Scientist: The target is the putative bacterial N-acetyltransferase YsnE: MNKPFTVMEVTNEKTSIDIIKQLFLEYAQSLNFSLCFQNFQKELDELPGVYSPPKGLLYLALVNGKPAGCIALKPLKDQICEMKRLYVRPEFRGLGIGKGLAIHLISRAKELGYHKMRLDTISTMKEAITLYRSLGFYEIEPYYNNPVEGAHFMEMNLIG

The starting design is a 63-residue minibinder: SEEEFERLKEELKSRIEDPEKRKKFEKFFDKRQRVIVENAGGMSLEEQLEELRKFMELMIKVL

Predicted structure:
């Protein structure tokens, strides 16, 4: 079965960045938590910011040329990276886009030389947690203070 | 109160001329308002309104 979507790297082209801003805002509004607005506004204003080459990655998924979802990677310390902002618009769910974006990001993180990938998510996102486990993520102790109730922290090895 | 959130909604919505964008704006506003109110904790009404305003002003820029 042919995949119904494509994946495009986003760097600094204005139209693509504006699309990413819209997807990040849609992601933020779909979560049941308060934002640290100054940090979020700074992230949007600086895009691609920490997601910039050569250490970061930012991807857009397209269905017949229409923006359908996004995913990002930022560096942490010690050859560890973080998966951020995995989001698929509701009208494009059920097409494997979330898994496809995650697999693509993991493959690229290995090529960039990262040893581990981390993420945080919330317990109410059970489909996402199931996906992450299927990709090889396991639960770990928090690696930063996340005030959101029910936060889960996960990690996978990229070496081996 | 509901009245203060509605006043904010109308204020920000008035900046949008396109009817389809206004419809999209209202949907985003209502959803974000619900999340802020349900997760307010100790936030005052003024703080809730300010957080919502800042978020929706960003949304308007990218609509």
């Amino acid at each position: 079965m042919n995949k119904p979507f494509t994946v495009m790297e986003v760097t600094n082209e204005k139209t693509s960045i504006d699309i990413i801003k819209q997807l990040f805002l849609e992601y933020a509004q779909s979560l049941n938590f308060s934002l640290c607005f100054q940090n979020f506004q700074k992230e949007l204003d600086e895009l691609p910011g920490v997601y910039s080459p050569p250490k970061g990655l930012l991807y857009l998924a397209l269905v017949n040329g229409k923006p359908a979802g996004c995913i990002a990677l930022k560096p942490l310390k010690d050859q560890i990276c973080e998966m951020k902002r995995l989001y698929v618009r509701p009208e494009f769910r059920g097409l494997g886009i979330g898994k496809g974006l995650a697999i693509h990001l993991i493959s690229r993180a290995k090529e960039l030389g990262y040893h581990k990938m981390r993420l945080d998510t919330i317990s109410t996102m059970k489909e996402a947690i199931t996906l992450y486990r299927s990709l090889g993520f396991y639960e770990i102790e928090p690696y930063y203070n996340n005030p959101v109730e029910g936060a889960h922290f996960m990690e996978m090895n990229l070496i081996g | 109160s509901e009245e203060e959130f509605e006043r904010l909604k109308e204020e920000l919505k008035s900046r949008i001329e396109d009817p389809e964008k206004r419809k999209k704006f209202e949907k985003f506003f209502d959803k974000r308002q619900r999340v802020i109110v349900e997760n307010a904790g100790g936030m005052s009404l003024e703080e809730q309104l300010e957080e919502l305003r800042k978020f929706m002003e960003l949304m308007i820029k990218v609509l």

Where do they meet?

Colleague: The binder's second and third helices face a target helix spanning Lys21 to Ser30, the loop from Leu31 to Leu35, and Phe37, Phe40 and Leu44 beyond it. All the structures and binding outcomes here are computational estimates, with nothing measured.

Scientist: The first trial puts valine in place of Lys31 and isoleucine in place of Lys54 in the binder. These lysines lie against target Gln29 and Phe37, respectively. What happens?

Colleague: The pair is predicted to be strongly deleterious, and no reliable binding arrangement emerges. Branched side chains may lack lysine's reach and flexibility.

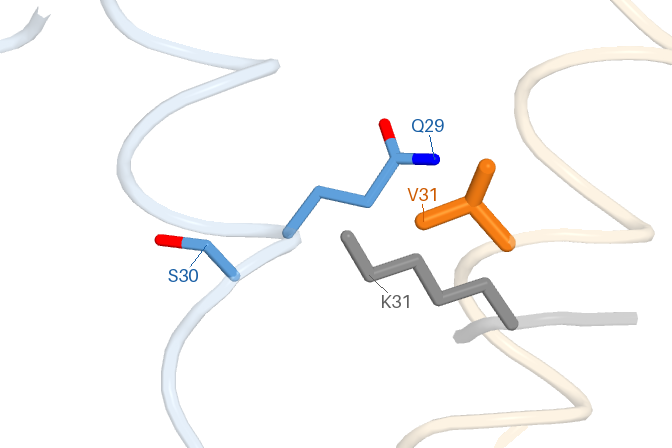
Valine in place of Lys31 near Gln29 and Ser30, with the old side chain gray, the new one orange and target residues blue. Throughout, dashed lines are the polar contacts of just the one model drawn; the text goes by what most predictions agree on, which may be fewer bonds.

Scientist: What about isoleucine in place of Lys31, with arginine in place of Lys24, which sits near the like charge of target Arg89?

Colleague: That is also predicted to be strongly deleterious, with the binder's placement uncertain. Arginine keeps the possible repulsion, and isoleucine may suit polar Gln29 poorly.

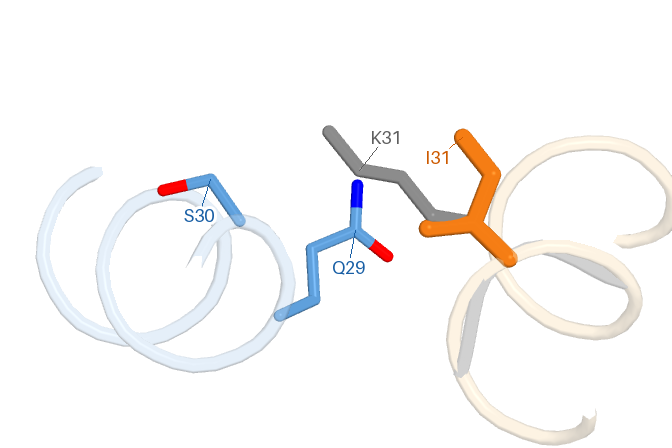
Isoleucine in place of Lys31, overlaid on the parent pose near target Gln29 and Ser30.

Scientist: Next is threonine in place of Lys31, plus phenylalanine in place of Leu58, which touches target Leu25, Phe37 and Gln41.

Colleague: The prediction is deleterious. Without a dependable model I can only suggest that the ring fits awkwardly, or that threonine is too short.

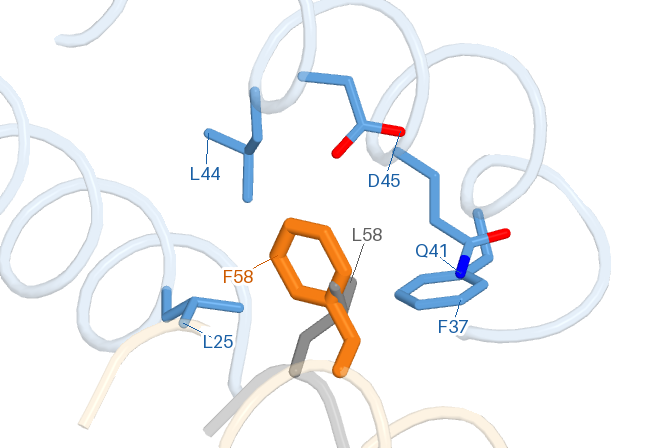
Phenylalanine in place of Leu58, with target Leu25, Phe37, Gln41 and Leu44.

Scientist: And tyrosine in place of Asn39, with histidine in place of Phe55? Asn39 meets target Asn32, while Phe55 rests on target Leu25, Ala28 and Gln29.

Colleague: Together they are predicted to be deleterious. The complex is poorly defined, but polar histidine may be a worse cover for that largely nonpolar patch.

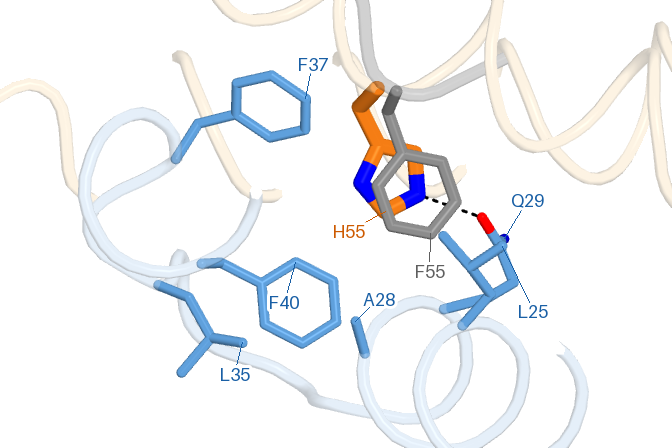
Histidine in place of Phe55, with target Leu25, Ala28, Gln29 and Phe37.

Scientist: Suppose we take methionine in place of Leu58 and leucine in place of Val62, which contacts target Lys21 and Gln22.

Colleague: These are predicted to be deleterious, leaving no convincing pose. Both positions stay hydrophobic, so shape may matter too.

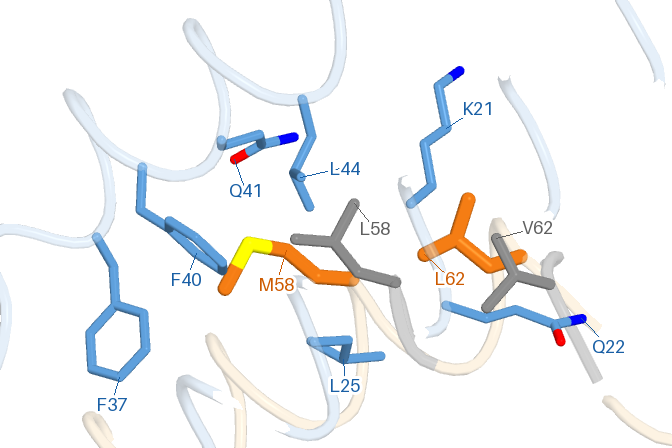
Methionine in place of Leu58 and leucine in place of Val62, near target Lys21, Gln22, Leu25 and Phe37.

Scientist: How about arginine in place of Lys27, which has no stable target contact, and tryptophan in place of Phe55, over target Leu25, Ala28 and Gln29?

Colleague: This trial is predicted to be beneficial, and it becomes the parent sequence. Trp55 keeps target Ala28 and reaches Leu35, Phe37 and Phe40. Binder Lys24 gains a salt bridge to target Glu26, while binder Lys31 and Arg32 hydrogen-bond to target Asn32 and Gln29, respectively. Arg27 still makes no lasting contact, so the larger ring filling a hydrophobic patch is the likelier cause, though it isn't tested alone.

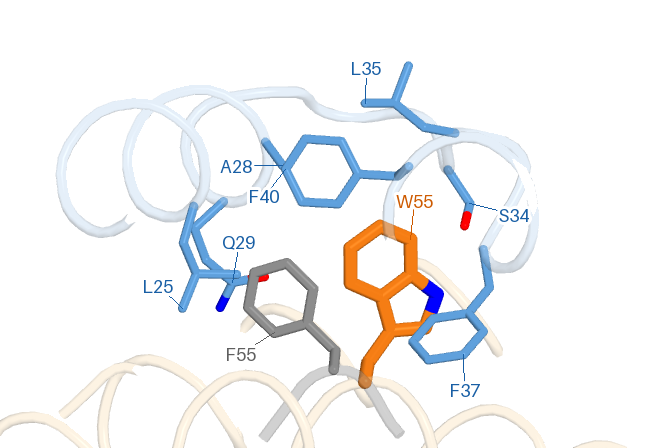
Tryptophan in place of Phe55, with target Ala28, Leu35, Phe37 and Phe40.

Scientist: From that parent, what of leucine in place of Trp55 and lysine in place of Met59, which leans on target Leu25?

Colleague: The predicted effect is strongly deleterious, and the binder finds no clear position. Shrinking one side chain and charging the other probably undermines the hydrophobic packing.

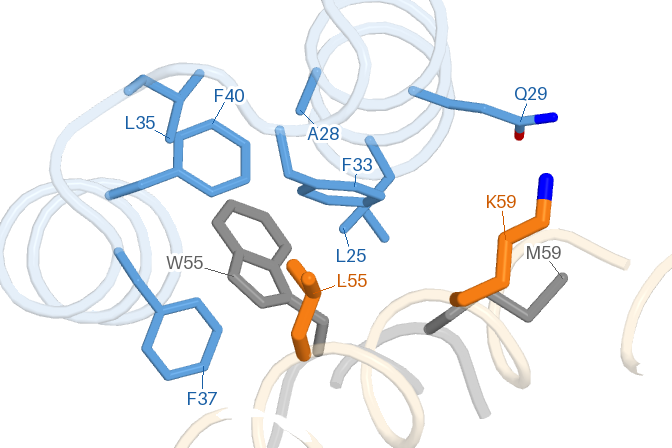
Leucine in place of Trp55 and lysine in place of Met59, near target Leu25, Leu35, Phe37 and Phe40.

Scientist: Now histidine in place of Phe28, and alanine in place of Lys54, beside target Phe37. Phe28 lies across target Glu26 and Gln29, with a backbone hydrogen bond to the latter.

Colleague: They are predicted to be strongly deleterious. No trustworthy structure shows why, although both mutations remove nonpolar surface.

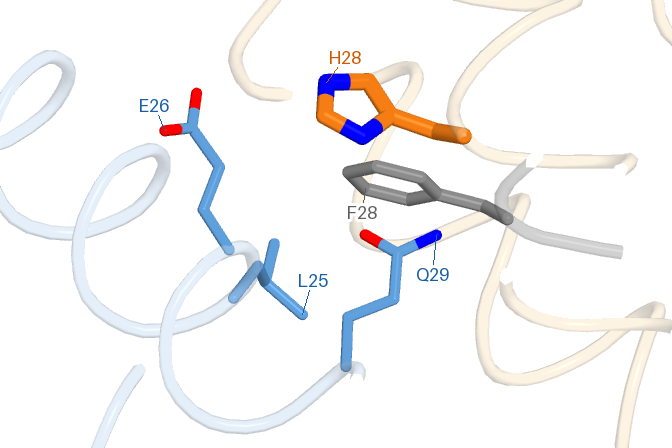
Histidine in place of Phe28, with target Leu25, Glu26 and Gln29.

Scientist: What about arginine in place of Phe28 and lysine in place of Arg32? Arg32 hydrogen-bonds to target Gln29 and the backbone of target Ala28.

Colleague: Again the prediction is strongly deleterious, with no settled pose. The aromatic ring is gone, and lysine may not reproduce the hydrogen bonds of arginine's broad guanidinium group.

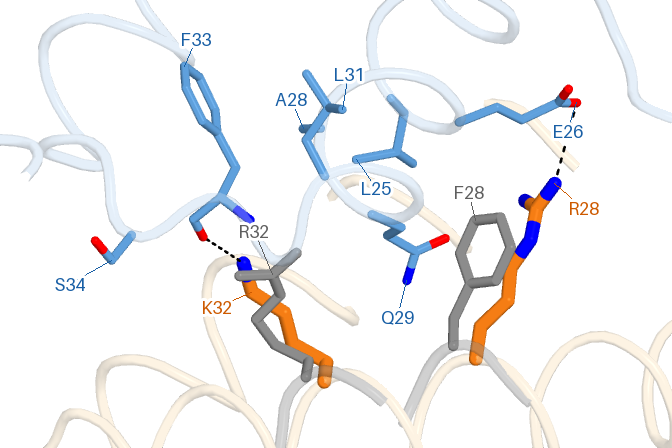
Arginine in place of Phe28 and lysine in place of Arg32, near target Glu26, Ala28 and Gln29.

Scientist: And at those same positions, histidine in place of Phe28 with valine in place of Arg32?

Colleague: That combination is predicted to be deleterious. His28 only grazes target Glu26, and Val32 rests on target Phe33, with no side-chain group for hydrogen bonding. Binder Lys24 loses its salt bridge. Some new packing appears, including binder Trp55 on target Phe33, but apparently too little to compensate.

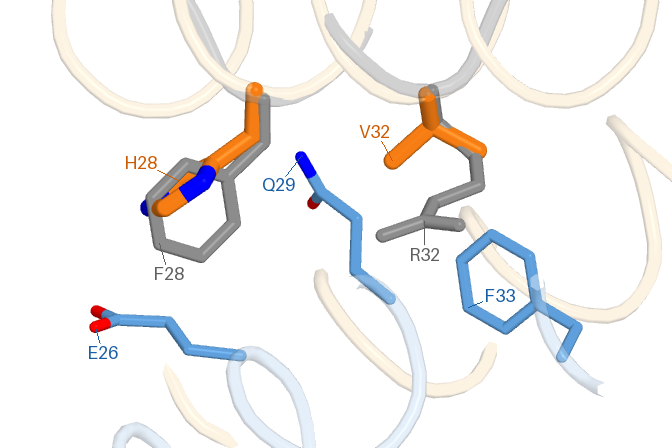
Valine in place of Arg32 and histidine in place of Phe28, with the parent overlaid on the new pose near target Glu26, Gln29 and Phe33.

Scientist: Then consider glycine in place of Ser1, which has no regular target contact, and tyrosine in place of Phe28, against target Glu26 and Gln29.

Colleague: These are predicted to be strongly beneficial, and both enter the parent sequence. Gly1 stays off the interface, and Tyr28 packs on the same residues. Binder Arg32, however, gains hydrogen bonds to the backbone of target Gln29, Leu31 and Phe33. Tyrosine may suit its polar surroundings and seat the helix so that Arg32 reaches the loop, but that is an inference.

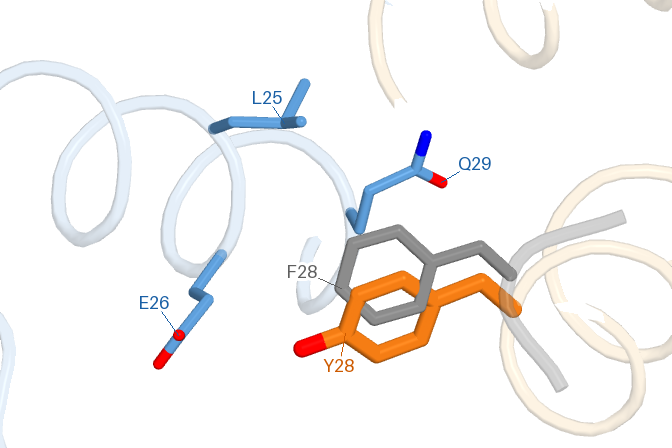
Tyrosine in place of Phe28, with target Leu25, Glu26 and Gln29.

Scientist: What follows from asparagine in place of that Arg32, and phenylalanine in place of Leu63, which touches target Gln22?

Colleague: The pair is predicted to be strongly deleterious, and the docking becomes uncertain. Asparagine is probably too short to span the loop backbone.

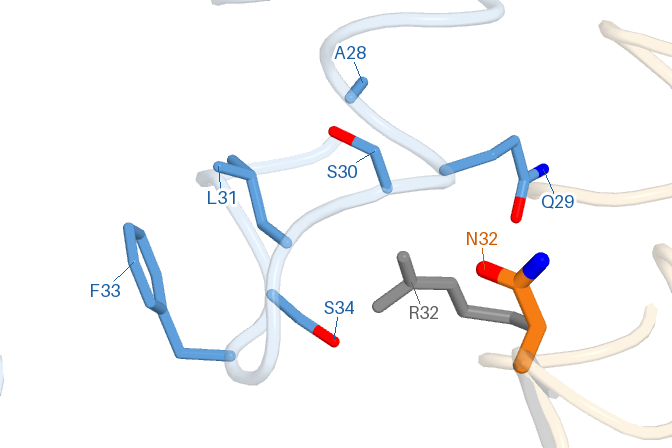
Asparagine in place of Arg32, overlaid on the parent pose near target Ala28, Gln29, Leu31 and Phe33.

Scientist: How about lysine in place of Ser14, off the interface, with phenylalanine in place of Tyr28, on target Glu26 and Gln29?

Colleague: The outcome is predicted to be strongly deleterious. Phe28 keeps those contacts and adds target Leu25, but binder Arg32 loses its bonds to target Ser34 and the Phe33 backbone. Lys14 makes no steady contact. This supports a role for tyrosine's hydroxyl, though an indirect effect of Lys14 remains possible.

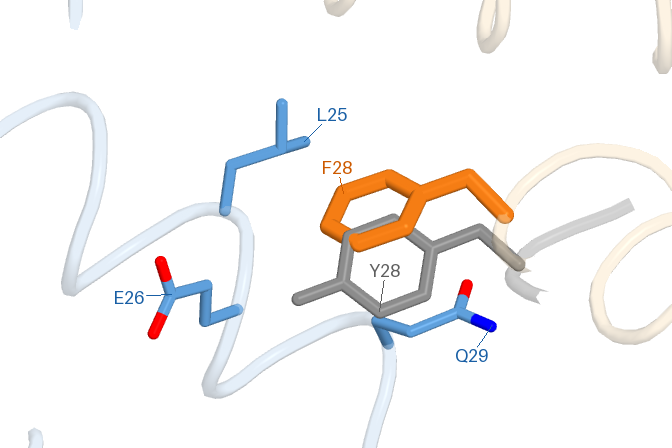
Phenylalanine in place of Tyr28, with target Leu25, Glu26 and Gln29.

Scientist: Take glycine in place of Asn39, which just brushes target Asn32 and Phe33, and phenylalanine in place of Leu58, now against target Leu25, Phe37, Phe40 and Leu44.

Colleague: That is predicted to be deleterious. Gly39 loses touch, Phe58 trades target Leu25 for Gln41, and binder Arg32 gives up its bonds to the backbone of target Gln29, Leu31 and Phe33. The ring may shift the binder, or glycine may loosen its helix.

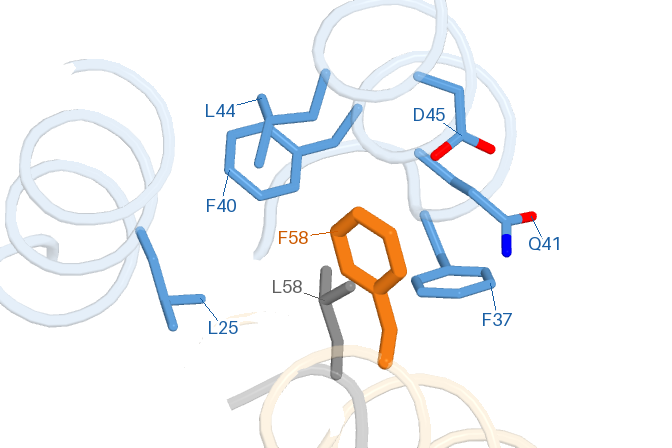
Phenylalanine in place of Leu58, with target Leu25, Phe37, Phe40, Gln41 and Leu44.

Scientist: What of histidine in place of Lys31, now scarcely reaching target Gln29, and aspartate in place of Val62, which sits on target Lys21, Gln22 and Leu25?

Colleague: They are predicted to be strongly deleterious, yielding no credible pose. Even with target Lys21 nearby, a charge against Leu25 is probably costly.

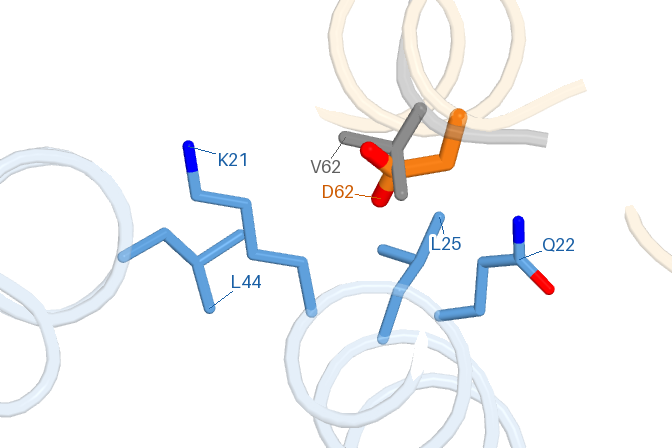
Aspartate in place of Val62, overlaid on the parent pose near target Lys21, Gln22 and Leu25.

Scientist: And tyrosine in place of the loop-binding Arg32, with aspartate in place of Met59, on target Leu25?

Colleague: The prediction is strongly deleterious here too, and the arrangement is unresolved. Tyrosine is unlikely to replace arginine's hydrogen bonds, and aspartate brings charge to a hydrophobic contact.

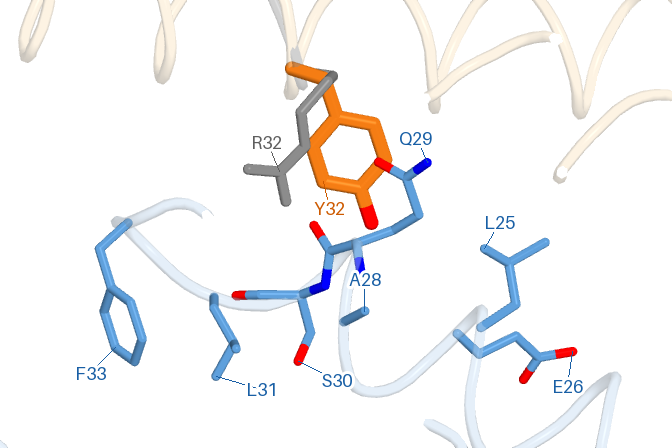
Tyrosine in place of Arg32, overlaid on the parent pose near target Ala28, Gln29, Leu31 and Phe33.

Scientist: Next, arginine in place of Lys24, the partner of target Glu26, and glutamine in place of Leu58, in the hydrophobic patch.

Colleague: Both together are predicted to be strongly deleterious. Arg24 loses the salt bridge. Gln58 keeps target Leu25 and Leu44 and hydrogen-bonds to target Gln41, but leaves Phe37 and Phe40. Binder Arg32 also loses much of its hold on the loop. The new polar contact seems a poor exchange.

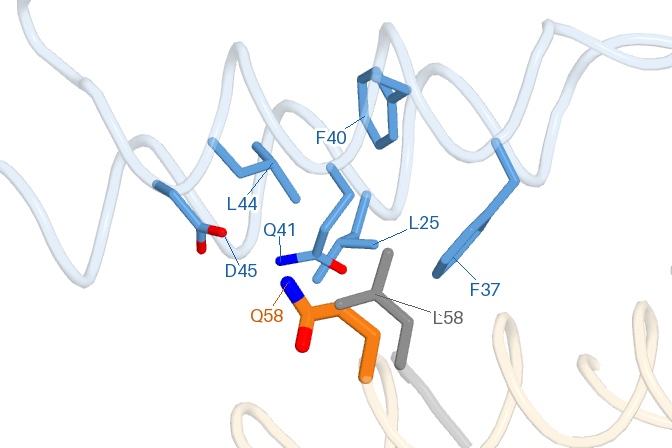
Glutamine in place of Leu58, with target Leu25, Phe37, Phe40, Gln41 and Leu44.

Scientist: What about isoleucine in place of Arg32, at the loop, and tyrosine in place of Leu63, beside target Gln22?

Colleague: This is predicted to be strongly deleterious. Ile32 merely packs against target Phe33, and Tyr63 moves to target Leu25. Binder Lys61 gains a salt bridge to target Asp45, while binder Lys24 loses its own. The missing arginine hydrogen bonds are the likeliest cost.

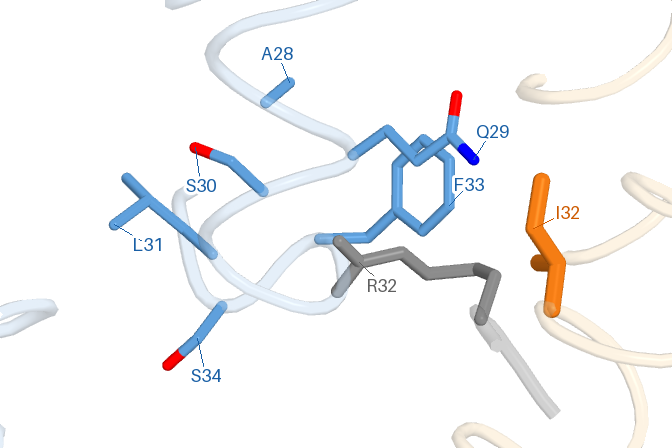
Isoleucine in place of Arg32, with target Ala28, Gln29, Leu31, Phe33 and Ser34.

Scientist: And arginine in place of Tyr28, on target Glu26 and Gln29, with leucine in place of Glu51, which lightly touches target Ser34 and Leu35?

Colleague: They are predicted to be strongly deleterious. Arg28 packs on target Gln29 and makes a backbone hydrogen bond with it, but leaves Glu26 despite their opposite charges. Leu51 only skims target Phe37, and binder Lys24 loses its salt bridge. The flat ring may be needed to keep this helix seated.

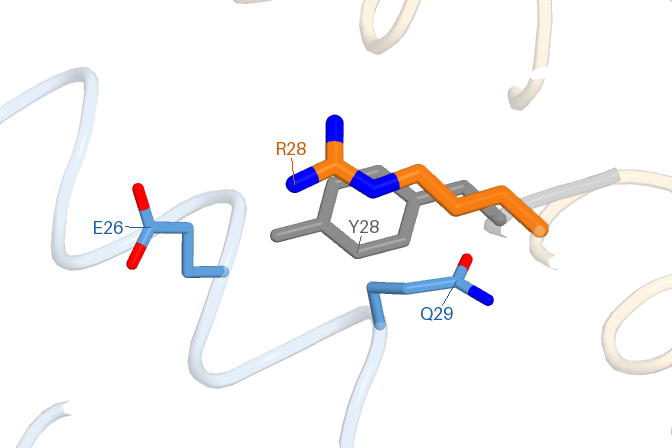
Arginine in place of Tyr28, with target Glu26 and Gln29.

Scientist: So which design is best overall?

Colleague: The one carrying Gly1, Arg27, Tyr28 and Trp55. It has a confidently modelled interface and is predicted to bind far better than the start: GEEEFERLKEELKSRIEDPEKRKKFERYFDKRQRVIVENAGGMSLEEQLEELRKWMELMIKVL

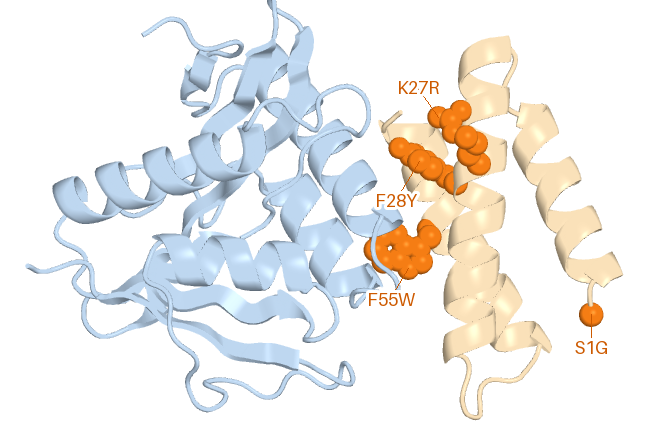
The final complex, with the target pale blue, the binder pale orange and side chains that differ from the start as orange spheres.

Scientist: What does this target want from a binder?

Colleague: The predictions favor a hydrophobic anchor beside a polar clasp. On the binder's third helix, tryptophan at 55 and leucine at 58 cover the patch around target Leu25, Phe37 and Phe40, supported by Lys54, Met59 and Val62. On the second helix, tyrosine at 28 lies over target Glu26 and Gln29, lysine at 24 pairs with Glu26, and arginine at 32 hydrogen-bonds along the target backbone from Ala28 to Phe33.

They disfavor replacing Arg32 or Tyr28, shrinking Trp55, putting a ring at 58, or bringing polar or charged groups to 55, 58, 59 or 62. Every trial pairs its mutations, so each single-position preference remains an inference.